Designing an antibody Fv against the endoribonuclease YoeB

This site on YoeB, from the Terrabacteria group, mixes exposed aliphatic and aromatic side chains with carboxylates and arginines. A binder has to cover the greasy surface without burying charges that lack a partner. Every structure and binding outcome here came from computation rather than measurement.

Target: MKLVWHPDARDEYVGWQSGDRKVLKRINTLIRDIQRGDGGGIGKPELIEGDLSGWASRRITDEHRLVYRVTDSRGQIEILSCRHHYGDR

Starting Fv: VH: EVQLVESGAEVKKPGSSVKVSCKASGGSFRLKDISWVRQAPGQGLEWMGRILPIKGTTRYAQKFQGRVTITADESTSTAYMELSSLRSEDTAVYYCARDSMDLFVLGMAYWGQGTTVTVSS VL: QSALTQPASVSGSLGQSVTISCTGTSSDVGNLDDVSWYQQHPGKAPNLMIYDSNRLSGVSNRFSGSKSGNTASLTISGLQAEDEADYYCSSWLSSGTTVFGGGTKLTVL

Backbone model:
Amino acid sequence: MKLVWHPDARDEYVGWQSGDRKVLKRINTLIRDIQRGDGGGIGKPELIEGDLSGWASRRITDEHRLVYRVTDSRGQIEILSCRHHYGDR
Amino acid sequence: EVQLVESGAEVKKPGSSVKVSCKASGGSFRLKDISWVRQAPGQGLEWMGRILPIKGTTRYAQKFQGRVTITADESTSTAYMELSSLRSEDTAVYYCARDSMDLFVLGMAYWGQGTTVTVSS
Amino acid sequence: QSALTQPASVSGSLGQSVTISCTGTSSDVGNLDDVSWYQQHPGKAPNLMIYDSNRLSGVSNRFSGSKSGNTASLTISGLQAEDEADYYCSSWLSSGTTVFGGGTKLTVL
């Protein structure tokens, strides 16, 4: 599956490369699990409701979430955010 | 159905500021980039910047960095563009535009009607 | 001025095909992988036609997008009078910003 980043999410990811590398490793682990399909569902995957219908969230840390969407028709995993706690309220 | 409705035409003096609103209805407001694009009379399209409302994060074209501020109010589903230190060359139609649900990064599928801003002494 | 270069004008006769080019420069390099095309009639907002070489739903199959190297192309076959408009390409830069080409006026003869 192709991995596609919102520009702001890519900036967050790059920021983790020079910041907390434990967070970066966790993000990479979550992405690999998403690419594998229902491999383990690590990070407490949750579907987001309402206006964010079709998007999912996985826990990186208490403060940070990976917000993403799997678009099977495009063969894509789309990353909206990998910093802060958005979209699961 | 997504609709974008912009505020009315404005006449401004050089050195002042203008703030144009863009009210969105239909579809999700929080997850879609809202871009601002302007077009001077007889000229091409010029991308100014955008905001992602859920994150509040912005990007601005280098030409407008320092003069443009784009904001969003989720409670009213309204985006704003403020351009300061106006000059006569800022006379243009200002459009807001928004992605469709099927376009992640590059598709401005929905456009406001345009707001004419005239800067004259 | 723009990181994307378009010809200022192109023309074609009714029923012909025309191609409008959009070329990125290496000095403005972001990745030009995803190019979109907009049509604009006088006095109206732009209308998205093509994104990443795909037609938006409801767009005539006479419009097609393609890319080769650092050049994207919009091809319009079977030219009709209503195709007379301005056409813009756009792409995003590696900085996370978007840019438009300078625009191409299509005249249908």

Binder residues are marked HC (heavy chain) or LC (light chain) and numbered sequentially along each chain; unmarked residues are the target's. The starting Fv was the first reference, meaning the best design so far.

1. Lysine went in place of HC Ser28, which touched Asp51, and histidines in place of HC Arg50 and HC Thr57, which respectively salt-bridged and hydrogen-bonded Asp8. The binder was predicted to underperform the reference. No reliable pose emerged, but mostly neutral histidines may suit that carboxylate poorly.

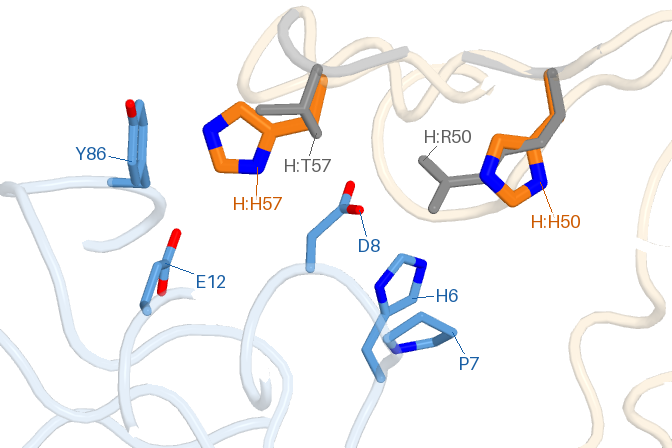
Histidines (orange) in place of HC Arg50 and HC Thr57 (gray), with target His6, Asp8 and Glu12 (blue). Each close-up shows one of several predicted models, with close polar atoms joined by dashes; the text goes by what most predictions agree on, which may be fewer bonds.

2. Valine replaced HC Thr57, the Asp8 partner; phenylalanine replaced LC Tyr51, which grazed Arg74; and leucine replaced LC Gly96, which grazed Pro7 and Arg10. The modelled interaction was weakened. Its geometry was uncertain, though lost hydroxyls or crowding by leucine could be responsible.

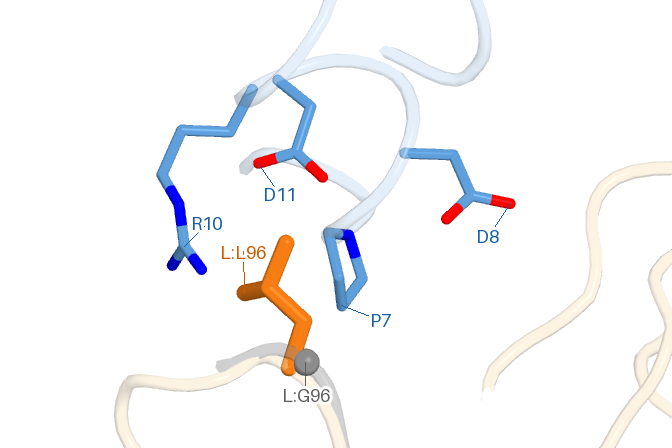
Leucine in place of LC Gly96, with target Pro7, Arg10 and Asp11.

3. This trial put lysine in place of HC Arg50 (paired with Asp8), phenylalanine in place of HC Leu52 (against His6) and tyrosine in place of HC Asp102 (brushing Arg74). The variant likely ranked below the reference in predicted binding. Without a dependable structure, no mutation could be singled out.

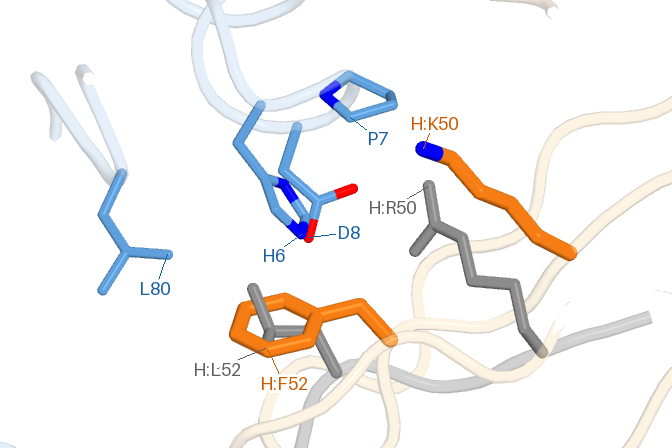
HC Phe52 and HC Lys50, with target His6, Asp8 and Leu80.

4. Phenylalanine replaced HC Ile54, which lay against target Leu52 and Tyr86; arginine replaced HC Lys55, which bonded to Glu12 and the Leu80 backbone; and valine replaced HC Leu103, which grazed Arg74. The binder underperformed in the predictions. Its placement was unresolved; arginine's broader head perhaps fitted lysine's niche badly.

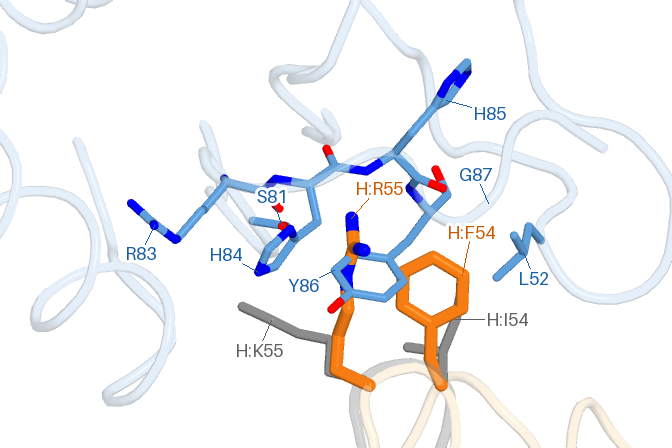
HC Arg55 and HC Phe54, with target Leu52, Ser81 and Tyr86.

5. Tryptophan went in place of HC Ile54, beside target Leu52 and Tyr86, with serine in place of LC Asp34 and aspartate in place of LC Ser53, both lacking stable contacts. The predicted interaction was strengthened, and this became the reference. The indole kept both neighbours and added Leu80 and Ser81, while the LC positions stayed unengaged. HC Lys55 traded its Leu80 hydrogen bond for one to Ser81, HC Arg30 reached Asp51, and the HC Met101 backbone bonded to Arg69. Fuller hydrophobic coverage was the likeliest cause, although tryptophan was not tested alone.

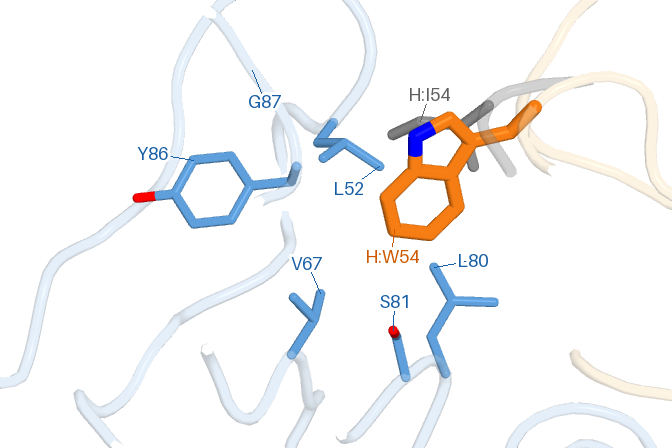
Tryptophan in place of HC Ile54, with target Leu52, Leu80, Ser81 and Tyr86.

6. Alanine replaced HC Arg30, salt-bridged to Asp51; valine replaced HC Thr57, hydrogen-bonded to Asp8; and leucine replaced LC Ser94, skimming Arg10. The variant was expected to rank below the reference. In a shifted pose, alanine lost Asp51, valine merely leaned on Asp8, and HC Trp54 left target Leu52. Removing polar partners from both aspartates plausibly hurt.

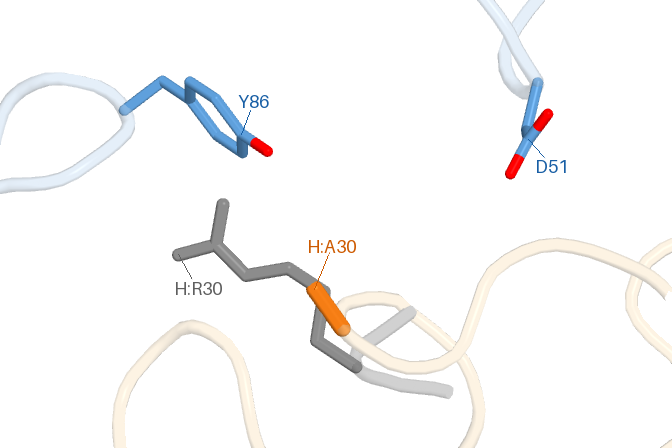
Alanine in place of HC Arg30, with target Asp51 and Tyr86.

7. Glutamines went in place of HC Arg30 (paired with Asp51), HC Leu103 (backbone bonded to Arg69) and LC Asp52 (grazing Gln76). The binder was predicted to roughly match the reference, which was retained. HC Gln30 still touched Asp51 without a salt bridge, and HC Gln103 only brushed Arg69, suggesting that neither bond was essential.

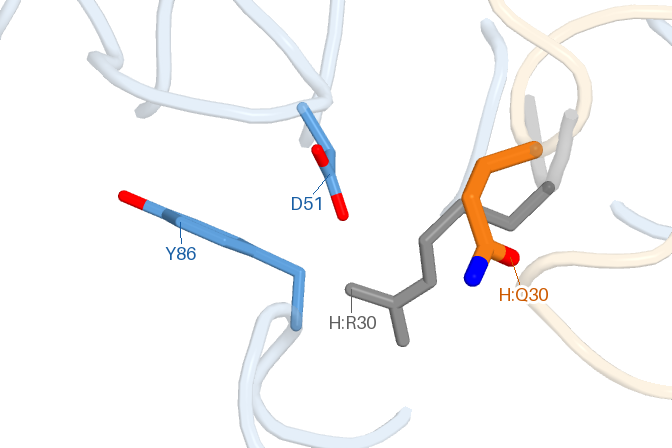
Glutamine in place of HC Arg30, with target Asp51 and Tyr86.

8. Tyrosine replaced HC Trp54 on the Leu80 and Tyr86 patch, asparagine replaced HC Lys55 at Glu12, and arginine replaced HC Phe104, which nestled against Val4, Trp5, His6, Trp55 and Glu78 through Leu80. The computed interaction was greatly weakened. No trustworthy pose resulted, but putting charge on a largely nonpolar surface while removing a salt bridge was probably costly.

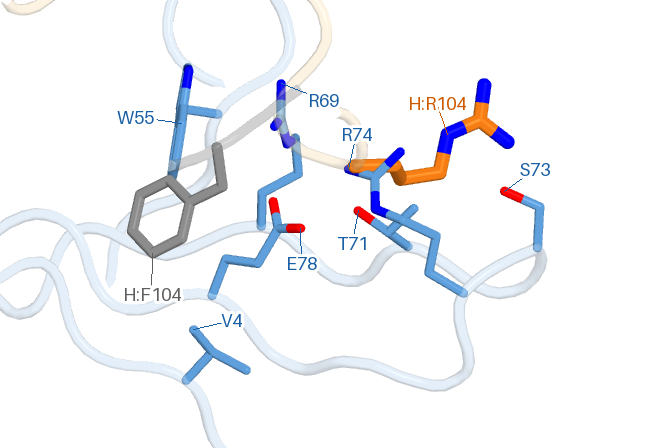
Arginine in place of HC Phe104, with target Val4, Trp55 and Glu78.

9. Alanine went in place of HC Leu52 and tyrosine in place of HC Val105, both His6 contacts, with phenylalanine in place of HC Leu103, whose backbone held Arg69. Predicted binding ranked far below the reference. Contacts could not be assigned; a cavity beside His6 or an overcrowded CDR-H3 might explain it.

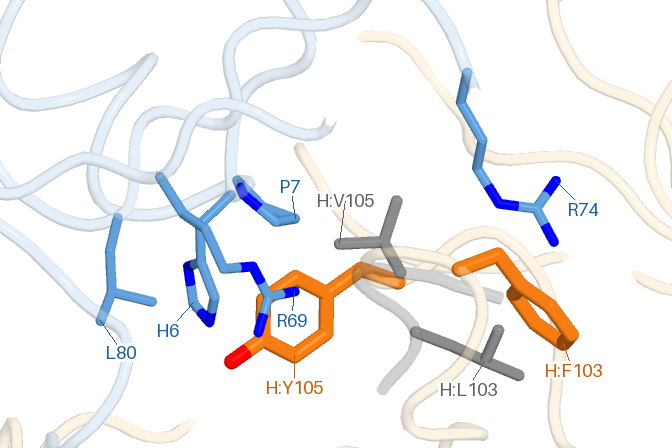
HC Tyr105 and HC Phe103, with target His6, Arg69 and Arg74.

10. Tryptophan replaced HC Leu31 (against target Asp51 and Leu52), glutamine replaced HC Lys32 (near the like-charged Arg69), and arginine replaced HC Phe104 (against Val4 and Trp55). The binder was predicted to underperform badly. The pose was indeterminate, but lost hydrophobic packing presumably outweighed any relief of repulsion.

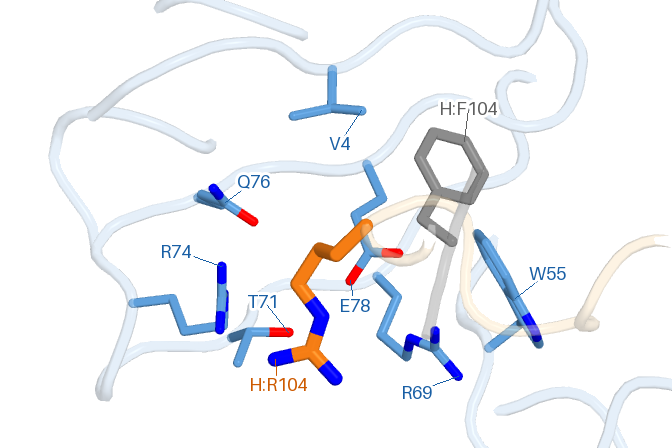
Arginine in place of HC Phe104, with target Val4, Trp55 and Arg69.

11. Lysines went in place of HC Arg30 and HC Arg50, salt-bridged to Asp51 and Asp8, and leucine in place of LC Asp33, whose backbone bonded to Lys2. The modelled interaction was sharply weakened, with no settled geometry. Lysine may not reproduce arginine's forked hydrogen bonding, although the LC mutation could equally be responsible.

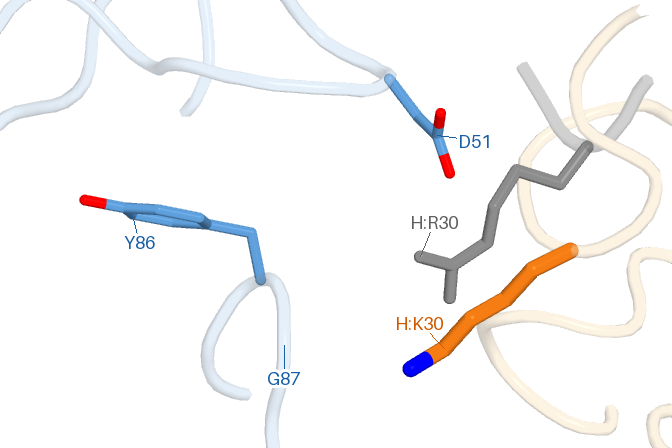
Lysine in place of HC Arg30, with target Asp51 and Tyr86.

12. Phenylalanine replaced HC Leu52, against His6; tyrosine replaced HC Leu106, which had no lasting contact; and serine replaced LC Gly96, grazing Pro7 and Arg10. The variant ranked above the reference in predicted binding and succeeded it. HC Phe52 covered His6, Asp8 and Leu80, HC Tyr106 hydrogen-bonded Gln76, and LC Ser96 hydrogen-bonded Arg10 and Asp11. A wider ring and well-placed hydroxyls may all have helped, which cast suspicion on the other mutations in trial 3.

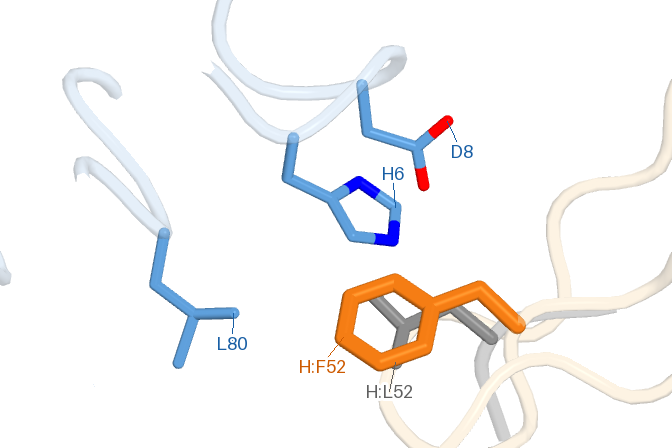
Phenylalanine in place of HC Leu52, with target His6, Asp8 and Leu80.

13. Arginines went in place of HC Asp33 (hydrogen-bonded to His6) and HC Asp102 (backbone bonded to Arg74), and phenylalanine in place of HC Tyr106 (bonded to Gln76). The binder was expected to underperform by a wide margin. It could not be placed reliably, but added positive charge near Arg69 and Arg74 was a plausible liability.

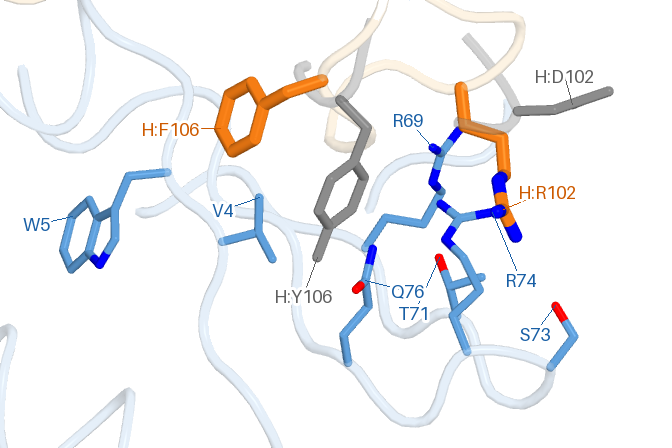
HC Phe106 and HC Arg102, with target Arg69, Arg74 and Gln76.

14. Phenylalanine replaced HC Met101, which contacted Trp55 and Arg69; isoleucine replaced HC Leu103, skimming Arg74; and tyrosine replaced HC Phe104, on the Val4 and Trp55 patch. The predicted interaction was much weakened. The pose moved, leaving none of the new residues in stable contact. The patch possibly could not accommodate the extra hydroxyl or reshaped loop.

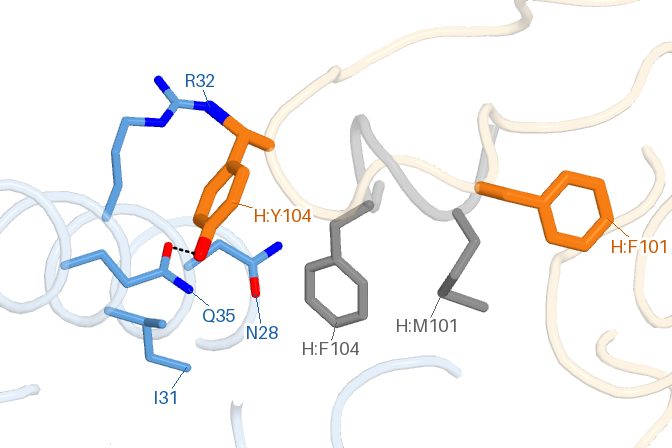
HC Tyr104 and HC Phe101, with target Asn28, Ile31, Arg32 and Gln35.

15. Asparagine went in place of HC Asp33 and phenylalanine in place of HC Tyr106, hydrogen-bonded to His6 and Gln76 respectively, with proline in place of the unengaged LC Leu56. Computed binding ranked below the reference. Asparagine only brushed His6, phenylalanine made no persistent contact, and HC Met101 lost Trp55 and Arg69. Bonds were apparently surrendered with little packing in return.

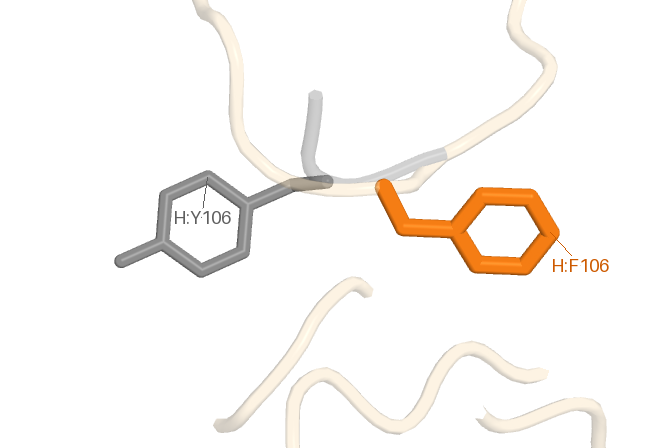
Phenylalanine in place of HC Tyr106, with no target residue near enough to draw.

16. Glutamate replaced HC Met101 and arginine replaced HC Phe104, both against Trp55, while tyrosine replaced LC Asp33, now without a stable contact. The binder was predicted to fall far short of the reference. No credible pose was found, though suspicion again fell on exchanging a hydrophobic ring for a charge.

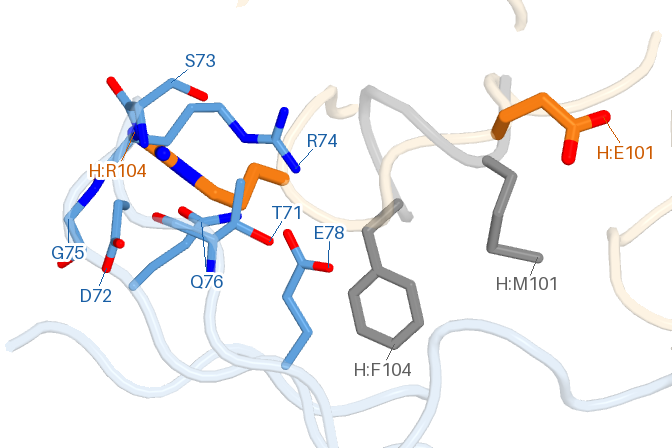
HC Arg104 and HC Glu101, with target Asp72, Arg74 and Glu78.

17. Glutamine went in place of HC Arg30 (paired with Asp51), methionine in place of HC Phe104 (against Val4 and Trp55) and phenylalanine in place of LC Tyr51 (unengaged). The modelled interaction was severely weakened and its geometry unclear. Since trial 7 had tolerated that glutamine, flexible methionine was probably a poor substitute for the flat ring.

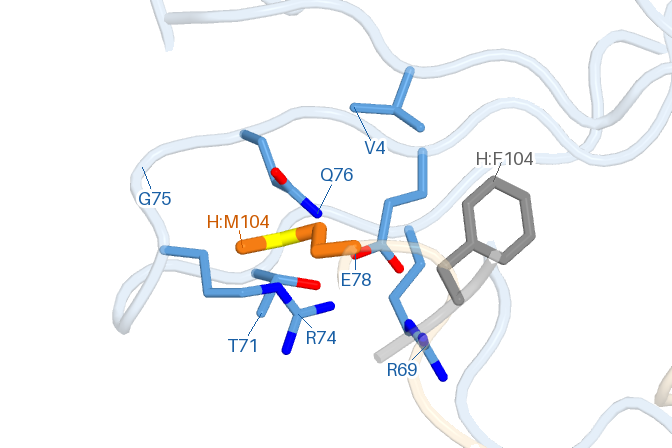
Methionine in place of HC Phe104, with target Val4, Arg69 and Glu78.

18. Isoleucine replaced HC Asp33, hydrogen-bonded to His6; aspartate replaced HC Met101, contacting Trp55 and Arg69; and tyrosine replaced LC Trp92, against Pro7. Predicted binding ranked above the reference, and the mutations were kept. In a shifted pose, HC Ile33 covered His6 and Pro7, LC Tyr92 lay against Arg10, and HC Asp101 had no lasting contact. HC Leu31 gained Leu80 packing and a backbone bond to His6, while HC Tyr106 lost its Gln76 bond. Nonpolar packing and reseating may have repaid the lost bonds, though the contributions were not separated.

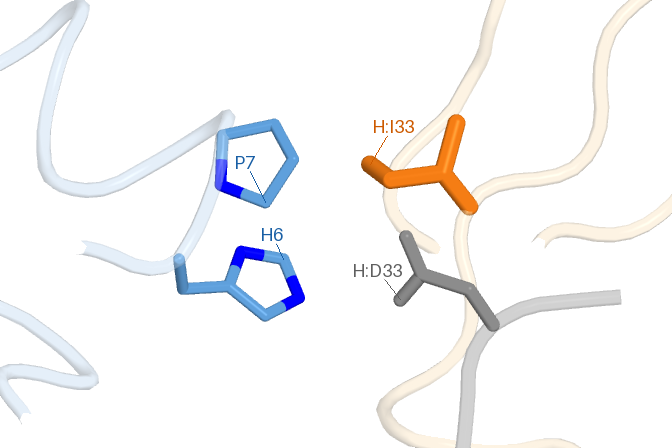
Isoleucine in place of HC Asp33, with target His6 and Pro7.

The best design combined the mutations of trials 5, 12 and 18. It had a confidently modelled interface and ranked far above the start in predicted binding.

Final Fv: VH: EVQLVESGAEVKKPGSSVKVSCKASGGSFRLKIISWVRQAPGQGLEWMGRIFPWKGTTRYAQKFQGRVTITADESTSTAYMELSSLRSEDTAVYYCARDSDDLFVYGMAYWGQGTTVTVSS VL: QSALTQPASVSGSLGQSVTISCTGTSSDVGNLDSVSWYQQHPGKAPNLMIYDDNRLSGVSNRFSGSKSGNTASLTISGLQAEDEADYYCSSYLSSSTTVFGGGTKLTVL

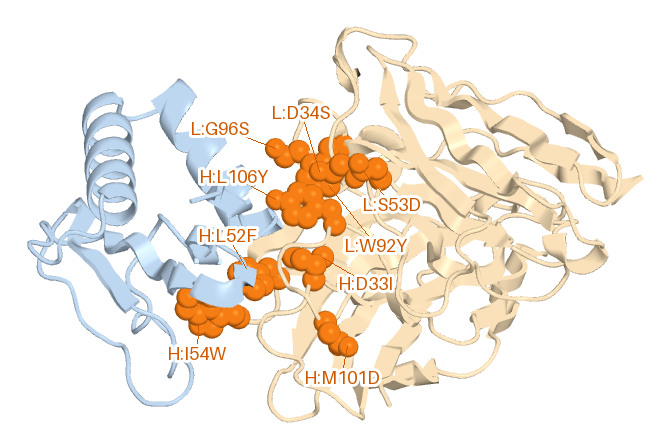
The final complex, with the target pale blue, the binder pale orange and side chains differing from the start as orange spheres.

The predictions favored an aromatic core: HC Phe104 against Val4, Trp5, His6 and Trp55, HC Trp54 over target Leu52, Leu80 and Tyr86, and HC Phe52 and HC Tyr106 around His6, supported by aliphatic HC Leu31 and HC Ile33. Around it they favored complementary charges, with HC Arg50 and HC Arg59 finally at Asp11, HC Lys55 at Glu12, HC Asp102 at Arg74 and LC Asp33 at Arg10. Small hydroxyl side chains, HC Thr57 and LC Ser96, suited Asp8 and Asp11, while HC Arg30 at Asp51 appeared replaceable by glutamine.

They disfavored every variant that replaced HC Phe104, HC Arg50, HC Lys55 or HC Thr57, even conservatively, as well as those adding arginine to CDR-H3. Because the mutations always came in groups, these preferences remained inferences.